Designing a minibinder for a Chryseobacterium cyclophilin-like protein

A tyrosine, grouped with methionine, isoleucine and proline side chains and bordered by acidic residues, marks the binding site on the target, a cyclophilin-like domain-containing protein from Chryseobacterium.

Target sequence: MKKLLYSFLILSSATVWSQQKLAFADNAIGTVNIFNAKKSVLQVSKTYTAANLPASLKKYSSIFTKGITEYKFKNGENVLDRMSLAEINTQYGLPKDTPVFIGEYEFNDTSILIYPEIIDKGEVKDHNGKKTLFVTLR

Starting binder, 68 residues: NDLDFNFLFFRRFFFFMKQFLRRRLREAEEEGNEEEAEEIERLLEILERLMRIMRRIYERMKRREEQQ

Structure prediction before any mutation:
């Protein structure tokens, strides 16, 4: 009994630690951790509130309840690879329109772009009777 | 179509190879293995550049097919 409870608390703590702050650059989702590691090519530009999110993110306002920070590429040129969630689904053998979980957040619009560098791993699991991609952030 | 199949195969290979190498990079840094970490960083740069070149070649060849 007590050992099972401790195992549950340890798993819960790891889950909280895996929750990462999302960020935005050049119309694609990244993370604050990855973008801050790239200050030679990226700098903070704007902070958006939930009320004035970029157009591509407005339908996910329930996920970005505290807003999101935008970074800009220095010299105005994106030097990082980007992929849509639809394209990422195909890497895992999934239909392009399959919803993708990034951390605890479900993204139903797979036209949204991300920087694949933020992916630690992807796992295909059954979710509501359908094979679905779950992304763990770096 | 053979061109599309070959390009998608390499794209998938590089996608997963980069994920593997980034994980190995983190492990090398934690172990203090600076030599391995530098080698992995260089390899990641080469893979990203190679993928950009291959995509450019693929897009040019795809357009030539559509012009016929």
């Amino acid at each position: 009994m007590k050992k099972l409870l401790y195992s549950f608390l340890i798993l819960s703590s790891a889950t909280v630690w895996s929750q990462q702050k999302l960020a935005f650059a050049d119309n694609a989702i990244g993370t604050v951790n990855i973008f801050n590691a790239k200050k030679s090519v990226l700098q903070v530009s704007k902070t958006y509130t939930a009320a004035n999110l970029p157009a591509s993110l407005k339908k996910y306002s329930s996920i970005f309840t505290k807003g999101i920070t935008e970074y800009k590429f220095k010299n105005g040129e994106n030097v990082l690879d980007r992929m849509s969630l639809a394209e990422i689904n195909t890497q895992y053998g999934l239909p392009k329109d399959t919803p993708v979980f990034i951390g605890e957040y479900e993204f139903n619009d797979t036209s949204i772009l991300i920087y694949p560098e933020i992916i630690d791993k992807g796992e295909v699991k059954d979710h509501n009777g359908k094979k679905t991609l779950f992304v763990t952030l770096r | 179509n053979d061109l599309d199949f070959n390009f998608l195969f390499f794209r998938r290979f590089f996608f997963f190879m980069k994920q593997f190498l980034r994980r190995r990079l983190r492990e090398a840094e934690e172990e203090g293995n600076e030599e391995e970490a530098e080698e992995i960083e260089r390899l990641l740069e080469i893979l990203e550049r190679l993928m950009r070149i291959m995509r450019r070649i693929y897009e040019r060849m795809k357009r030539r097919e559509e012009q016929q």

All structures here are computed, and every verdict on binding is a prediction from the modeled interface rather than a measurement. Each round makes substitutions in the parent, the best binder so far, and is judged against it.

What happens with Phe16Arg in the binder's first helix and Met61Gln in its second?

Result: Predicted binding is weaker. Phe16 rests against the target's Gln91 and Tyr92, while Met61 has no lasting contact. Losing the aromatic ring may be the cost, but the variant cannot be placed reliably and neither substitution is tested alone.

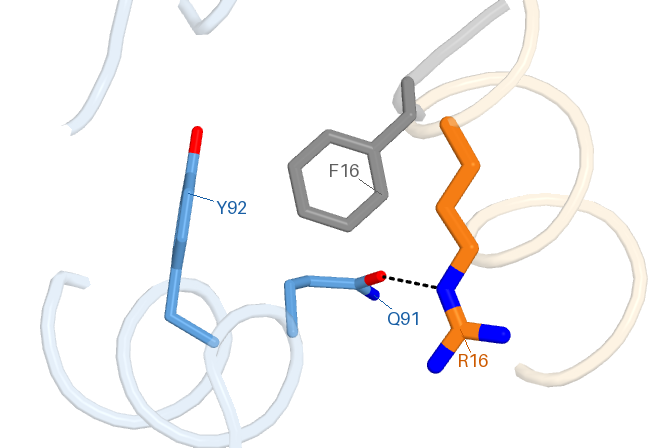
Phe16Arg beside target Gln91 and Tyr92, with the old side chain gray, the new one orange and target residues blue. These views use one predicted model apiece and draw its polar contacts as dashes; the discussion ignores those that don't recur across predictions.

What does Glu48Asn do in the second helix?

Result: Predicted binding is about the same, so the parent stays. Asparagine removes a negative charge near the target's Glu117 and only grazes its Val79, with no evident net benefit.

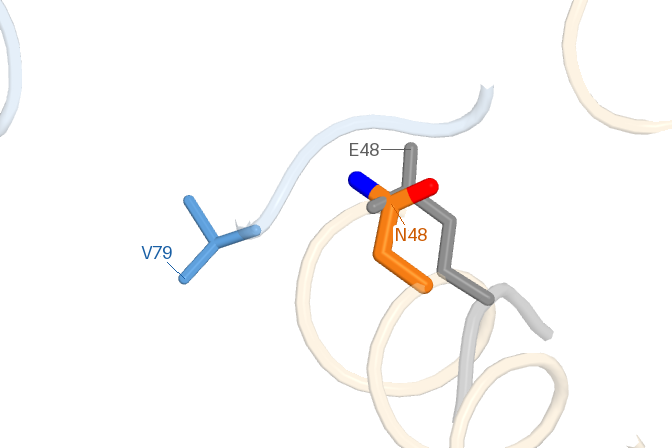
Glu48Asn with target Val79.

How do Phe16Met and Lys18Glu fare in the first helix?

Result: Predicted binding is far weaker, and no dependable pose emerges. The ring against target Gln91 and Tyr92 is gone, and an acid replaces the lysine that paired with target Asp81, plausibly turning attraction into repulsion.

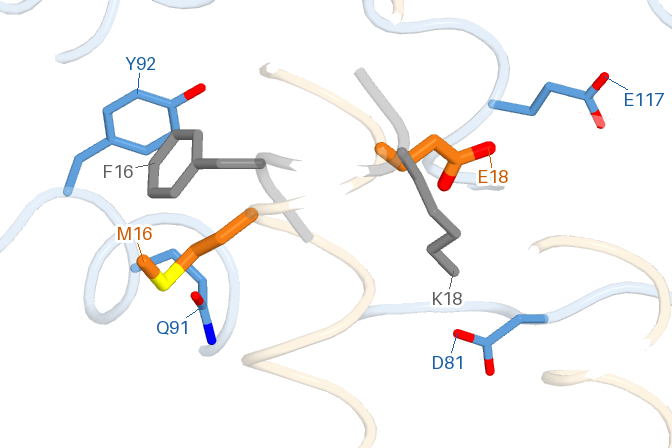
Phe16Met and Lys18Glu with target Asp81, Gln91, Tyr92 and Glu117.

What about Arg22His in the first helix with Arg52Val in the second?

Result: Predicted binding is stronger, and this becomes the parent. Arg22 sat near the like charge of target Arg138, whereas His22 hydrogen bonds to both that arginine and target Glu117. Arg52 only brushed the target's Val79, while Val52 nestles against its Leu80 and Asp81. Binder Lys18 also gains a salt bridge to Glu117. Either substitution could be responsible.

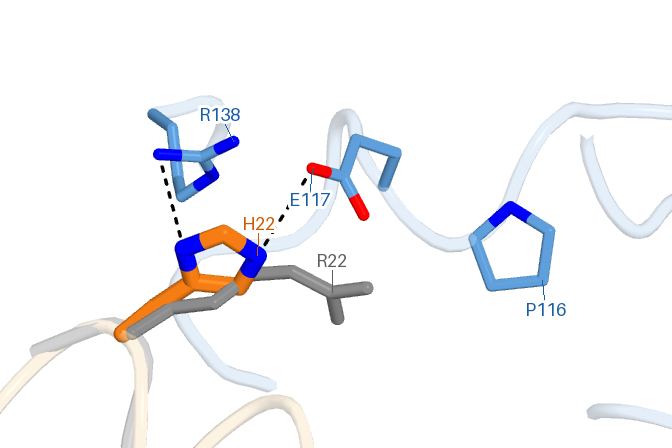
Arg22His with target Pro116, Glu117 and Arg138.

What follows from His22Asp?

Result: The model predicts far weaker binding. Asp22 forms a salt bridge with target Arg138, but target Glu117 loses its hydrogen bond from this position and its bridge to binder Lys18. An acid probably sits poorly so near Glu117.

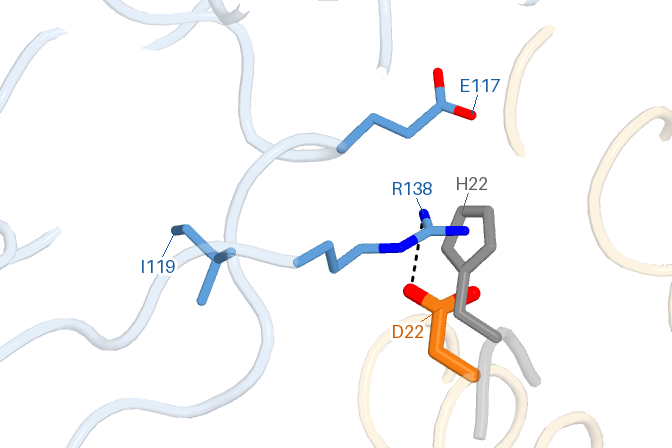
His22Asp with target Glu117, Ile119 and Arg138.

How does the first helix take Arg11Tyr, Arg12Glu and Arg26Lys?

Result: Predicted binding weakens. Tyr11 still touches the target's Met83 but trades a salt bridge to its Asp81 for a hydrogen bond. Glu12 loses the hydrogen bond to target Thr90's backbone, and Lys26 fails to keep the bridge to target Asp120. Any of these losses could matter.

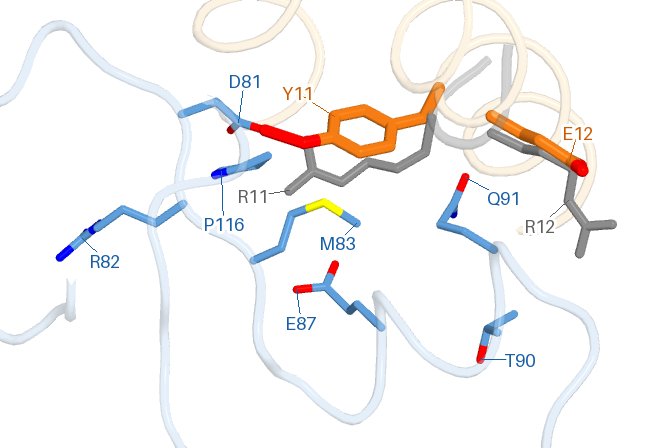
Arg11Tyr and Arg12Glu with target residues including Asp81, Met83, Thr90 and Gln91.

What comes of Arg11Ala with Met51Phe in the second helix?

Result: Predicted binding is far weaker, with no trustworthy pose. Alanine cannot reproduce Arg11's polar links to target Asp81 and Arg82, and a rigid ring may fit poorly where Met51 lay against Asp81.

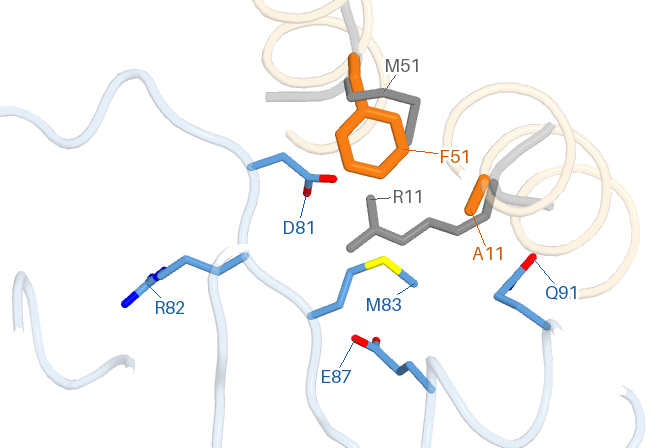
Arg11Ala and Met51Phe with target residues including Asp81, Arg82 and Met83.

And Arg11Lys with Met51Arg?

Result: The pair gives weaker predicted binding. Lys11 bridges to target Glu87 and Arg51 to target Asp81, but Arg11's old contacts vanish, as do binder Glu48's contacts with target Leu80 and Asp81 and His22's hydrogen bond to target Glu117. The new charge pairs apparently do not compensate.

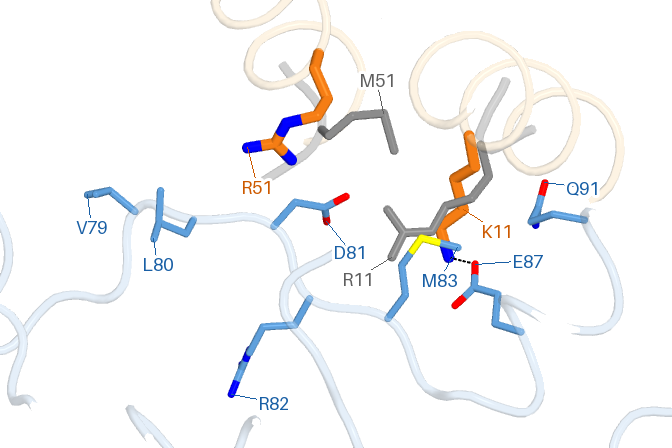
Arg11Lys and Met51Arg with target residues including Leu80, Asp81 and Glu87.

What does Arg11Gln do alone?

Result: Predicted binding is far stronger, making this the parent. Gln11 stays against target Met83 and exchanges links to the target's Asp81 and Arg82 for hydrogen bonds to its helical Glu87 and Gln91. An amide, able to both donate and accept hydrogen bonds, seems well matched to that pair.

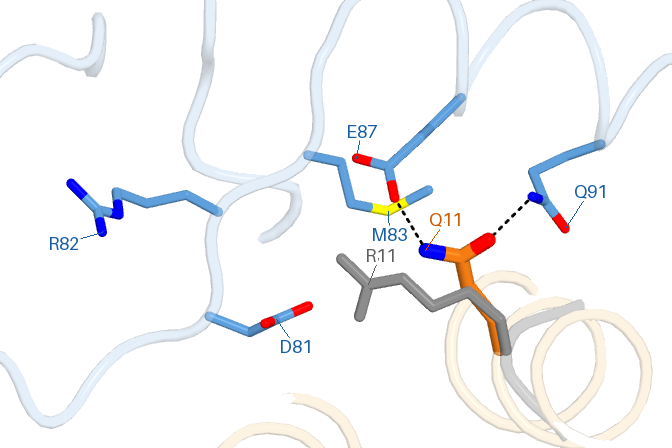
Arg11Gln with target Asp81, Arg82, Met83, Glu87 and Gln91.

What is the effect of Arg26Leu?

Result: Binding is predicted to be far weaker. Arg26 forms a salt bridge with Asp120 on a target strand, while leucine finds no steady partner, suggesting that this charge pair is an important anchor.

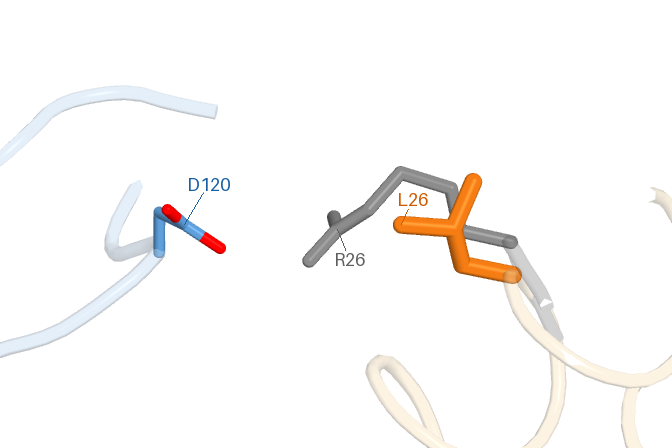
Arg26Leu with target Asp120.

How do Arg12Glu, Phe16Val and Lys18Gln fare together?

Result: Predicted binding is far weaker, and the binder's placement is uncertain. In the parent, Arg12 meets target Gln91, Phe16 covers target Gln91 and Tyr92, and Lys18 pairs with target Glu117. Their contributions cannot be separated here.

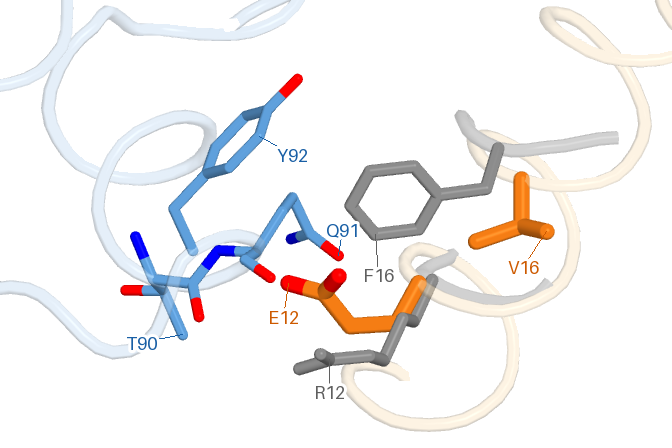
Arg12Glu and Phe16Val, laid onto the parent's pose, with target Thr90, Gln91 and Tyr92.

What about Gln11Met, Arg12Asp and Phe16Trp?

Result: These also give far weaker predicted binding, without a reliable pose. All three original residues touch target Gln91. Methionine lacks the amide, aspartate is short and acidic, and tryptophan adds bulk, so each could disturb that patch.

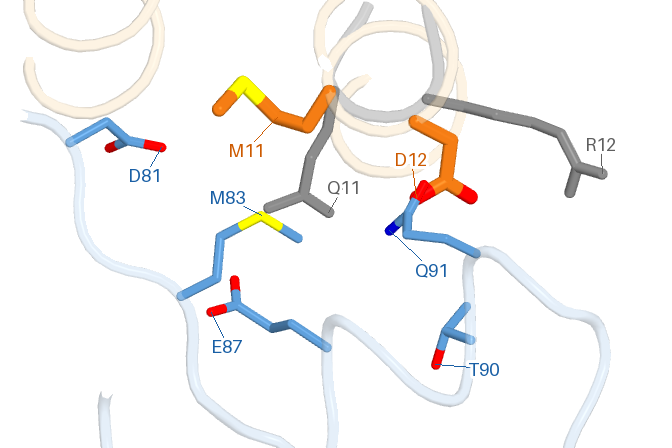
Gln11Met and Arg12Asp, laid onto the parent's pose, with target residues including Met83, Glu87 and Gln91.

What does His22Ala change?

Result: Predicted binding is weaker. Alanine still touches target Arg138 but cannot hydrogen bond to it or to target Glu117, which suggests that histidine's polar ring is useful in itself.

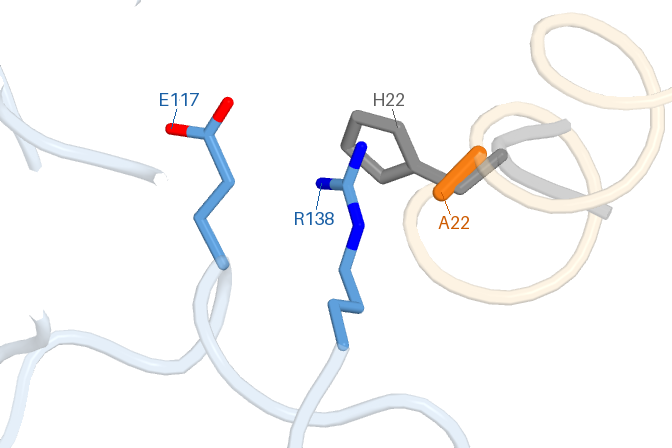
His22Ala with target Glu117 and Arg138.

What happens with Gln11Phe and Arg23Lys in the first helix?

Result: Modeled binding weakens. Phe11 keeps none of glutamine's contacts with target Met83, Glu87 and Gln91. Position 23 has no steady partner before or after, so position 11 is the likelier cause, though it is not isolated.

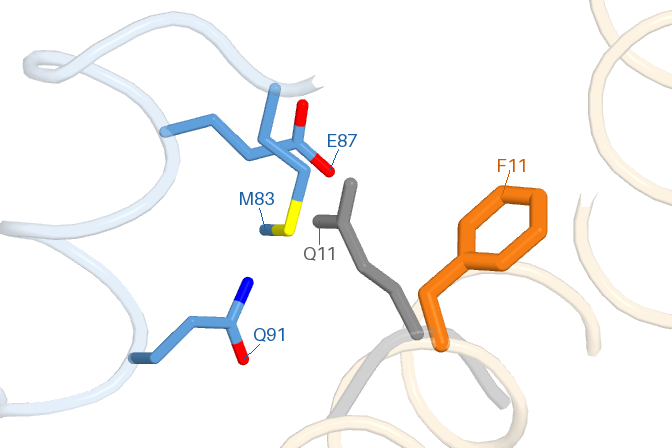
Gln11Phe with target Met83, Glu87 and Gln91.

How does the second helix take Met51Lys and Arg56His?

Result: Predicted binding is far weaker. Lys51 replaces packing against target Asp81 with a salt bridge, and His56 loses a glancing contact with target Glu77. Binder Gln11 also loses its contacts, hinting that the binder shifts.

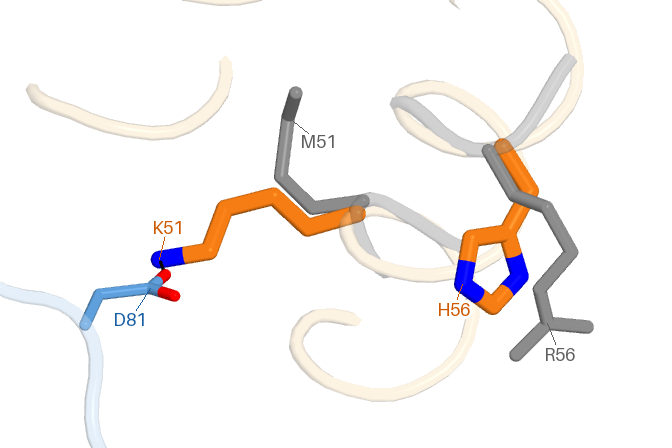
Met51Lys and Arg56His with target Asp81, the parent laid onto the new pose.

What comes of Arg12His, Phe14Val and Lys18Arg in the first helix?

Result: Predicted binding strengthens, and all three are carried forward. His12 stays against target Gln91 and hydrogen bonds to it, where Arg12 used its backbone. Arg18 keeps the bridge to target Glu117 and adds contact with target Pro116. Position 14 stays out of steady contact. Positions 12 and 18 offer plausible explanations, but no single substitution can be credited.

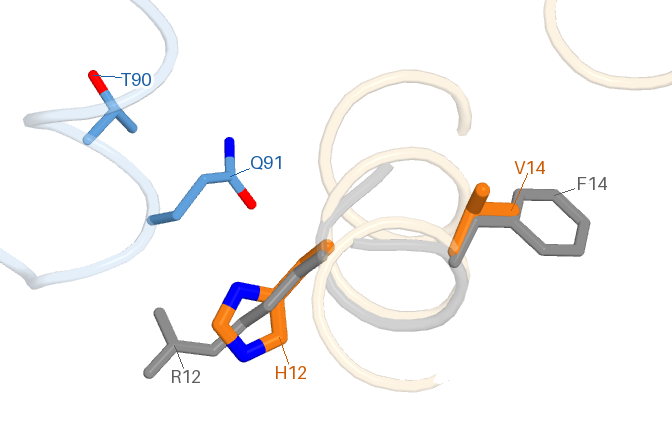
Arg12His and Phe14Val with target Thr90 and Gln91.

What does Gln19Ser do in the same helix?

Result: Weaker binding is predicted. Serine seems too short to reach target Ile119 as glutamine does, and binder Arg18 loses its bridge to target Glu117.

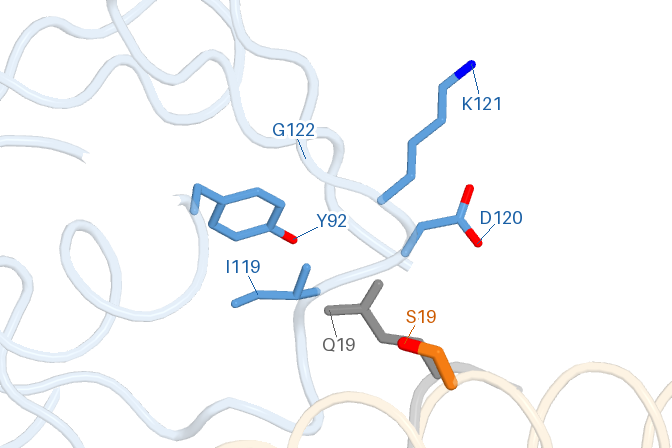
Gln19Ser with target residues including Tyr92, Ile119 and Asp120.

What about Phe15Val in the first helix with Glu48Tyr?

Result: Predicted binding is far weaker, and the pose is unresolved. Phe15 sits among the target's Met83, Ile88, Gln91, Tyr92, Pro116 and Ile119, while Glu48 touches target Leu80 and hydrogen bonds to target Asp81's backbone. Either change could be disruptive.

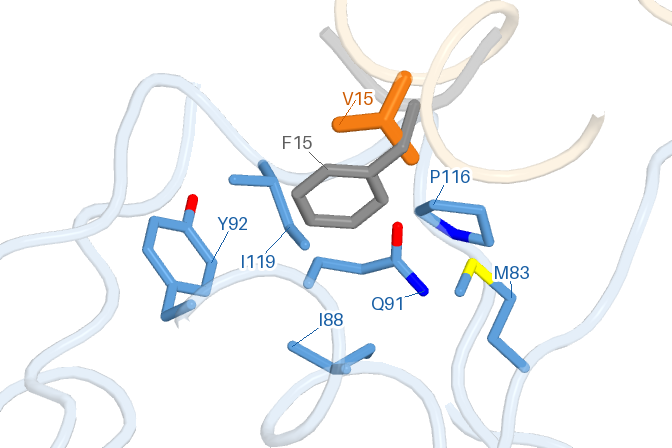
Phe15Val, laid onto the parent's pose, with target Met83, Ile88, Gln91, Tyr92, Pro116 and Ile119.

And Phe15Val by itself?

Result: Predicted binding is again far weaker, with no dependable pose, so this substitution is enough for a large loss. Valine is hydrophobic but probably too small to fill the mostly nonpolar pocket that holds the ring.

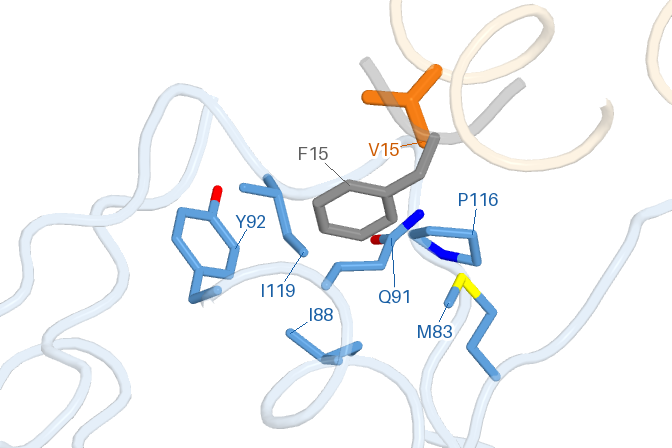
Phe15Val with target Met83, Ile88, Gln91, Tyr92, Pro116 and Ile119.

The best design overall carries Arg11Gln, Arg12His, Phe14Val, Lys18Arg, Arg22His and Arg52Val. Its interface is modeled with confidence, and its predicted binding is far stronger than the starting binder's.

Final sequence: NDLDFNFLFFQHFVFFMRQFLHRRLREAEEEGNEEEAEEIERLLEILERLMVIMRRIYERMKRREEQQ

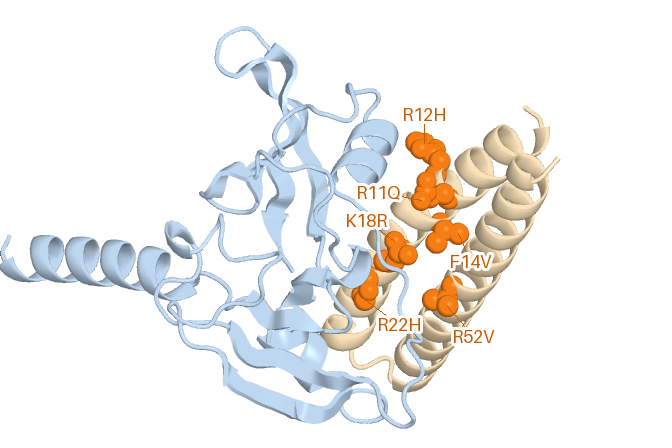
The final complex, with the target pale blue, the binder pale orange and side chains that differ from the start as orange spheres.

The predictions favor a first helix that sets phenylalanine 15 into the pocket by target Tyr92, probably supported by phenylalanine 16. Around this core they favor matched polar side chains: glutamine 11 for target Glu87 and Gln91, glutamine 19 reaching target Ile119, histidine 22 for target Glu117 and Arg138, and arginine 26 for target Asp120. With less certainty, since these changed only in combinations, they favor histidine 12 at target Gln91, arginine 18 at target Glu117, and nonpolar methionine 51 and valine 52 along the target loop bearing Asp81.

They disfavor small side chains at binder positions 15, 19 and 22, an acid at 22 and leucine at 26. Acids at 12 or 18 and positive charges at 51 appear only in combinations with weaker predicted binding. A new salt bridge is best judged together with the existing contacts it displaces.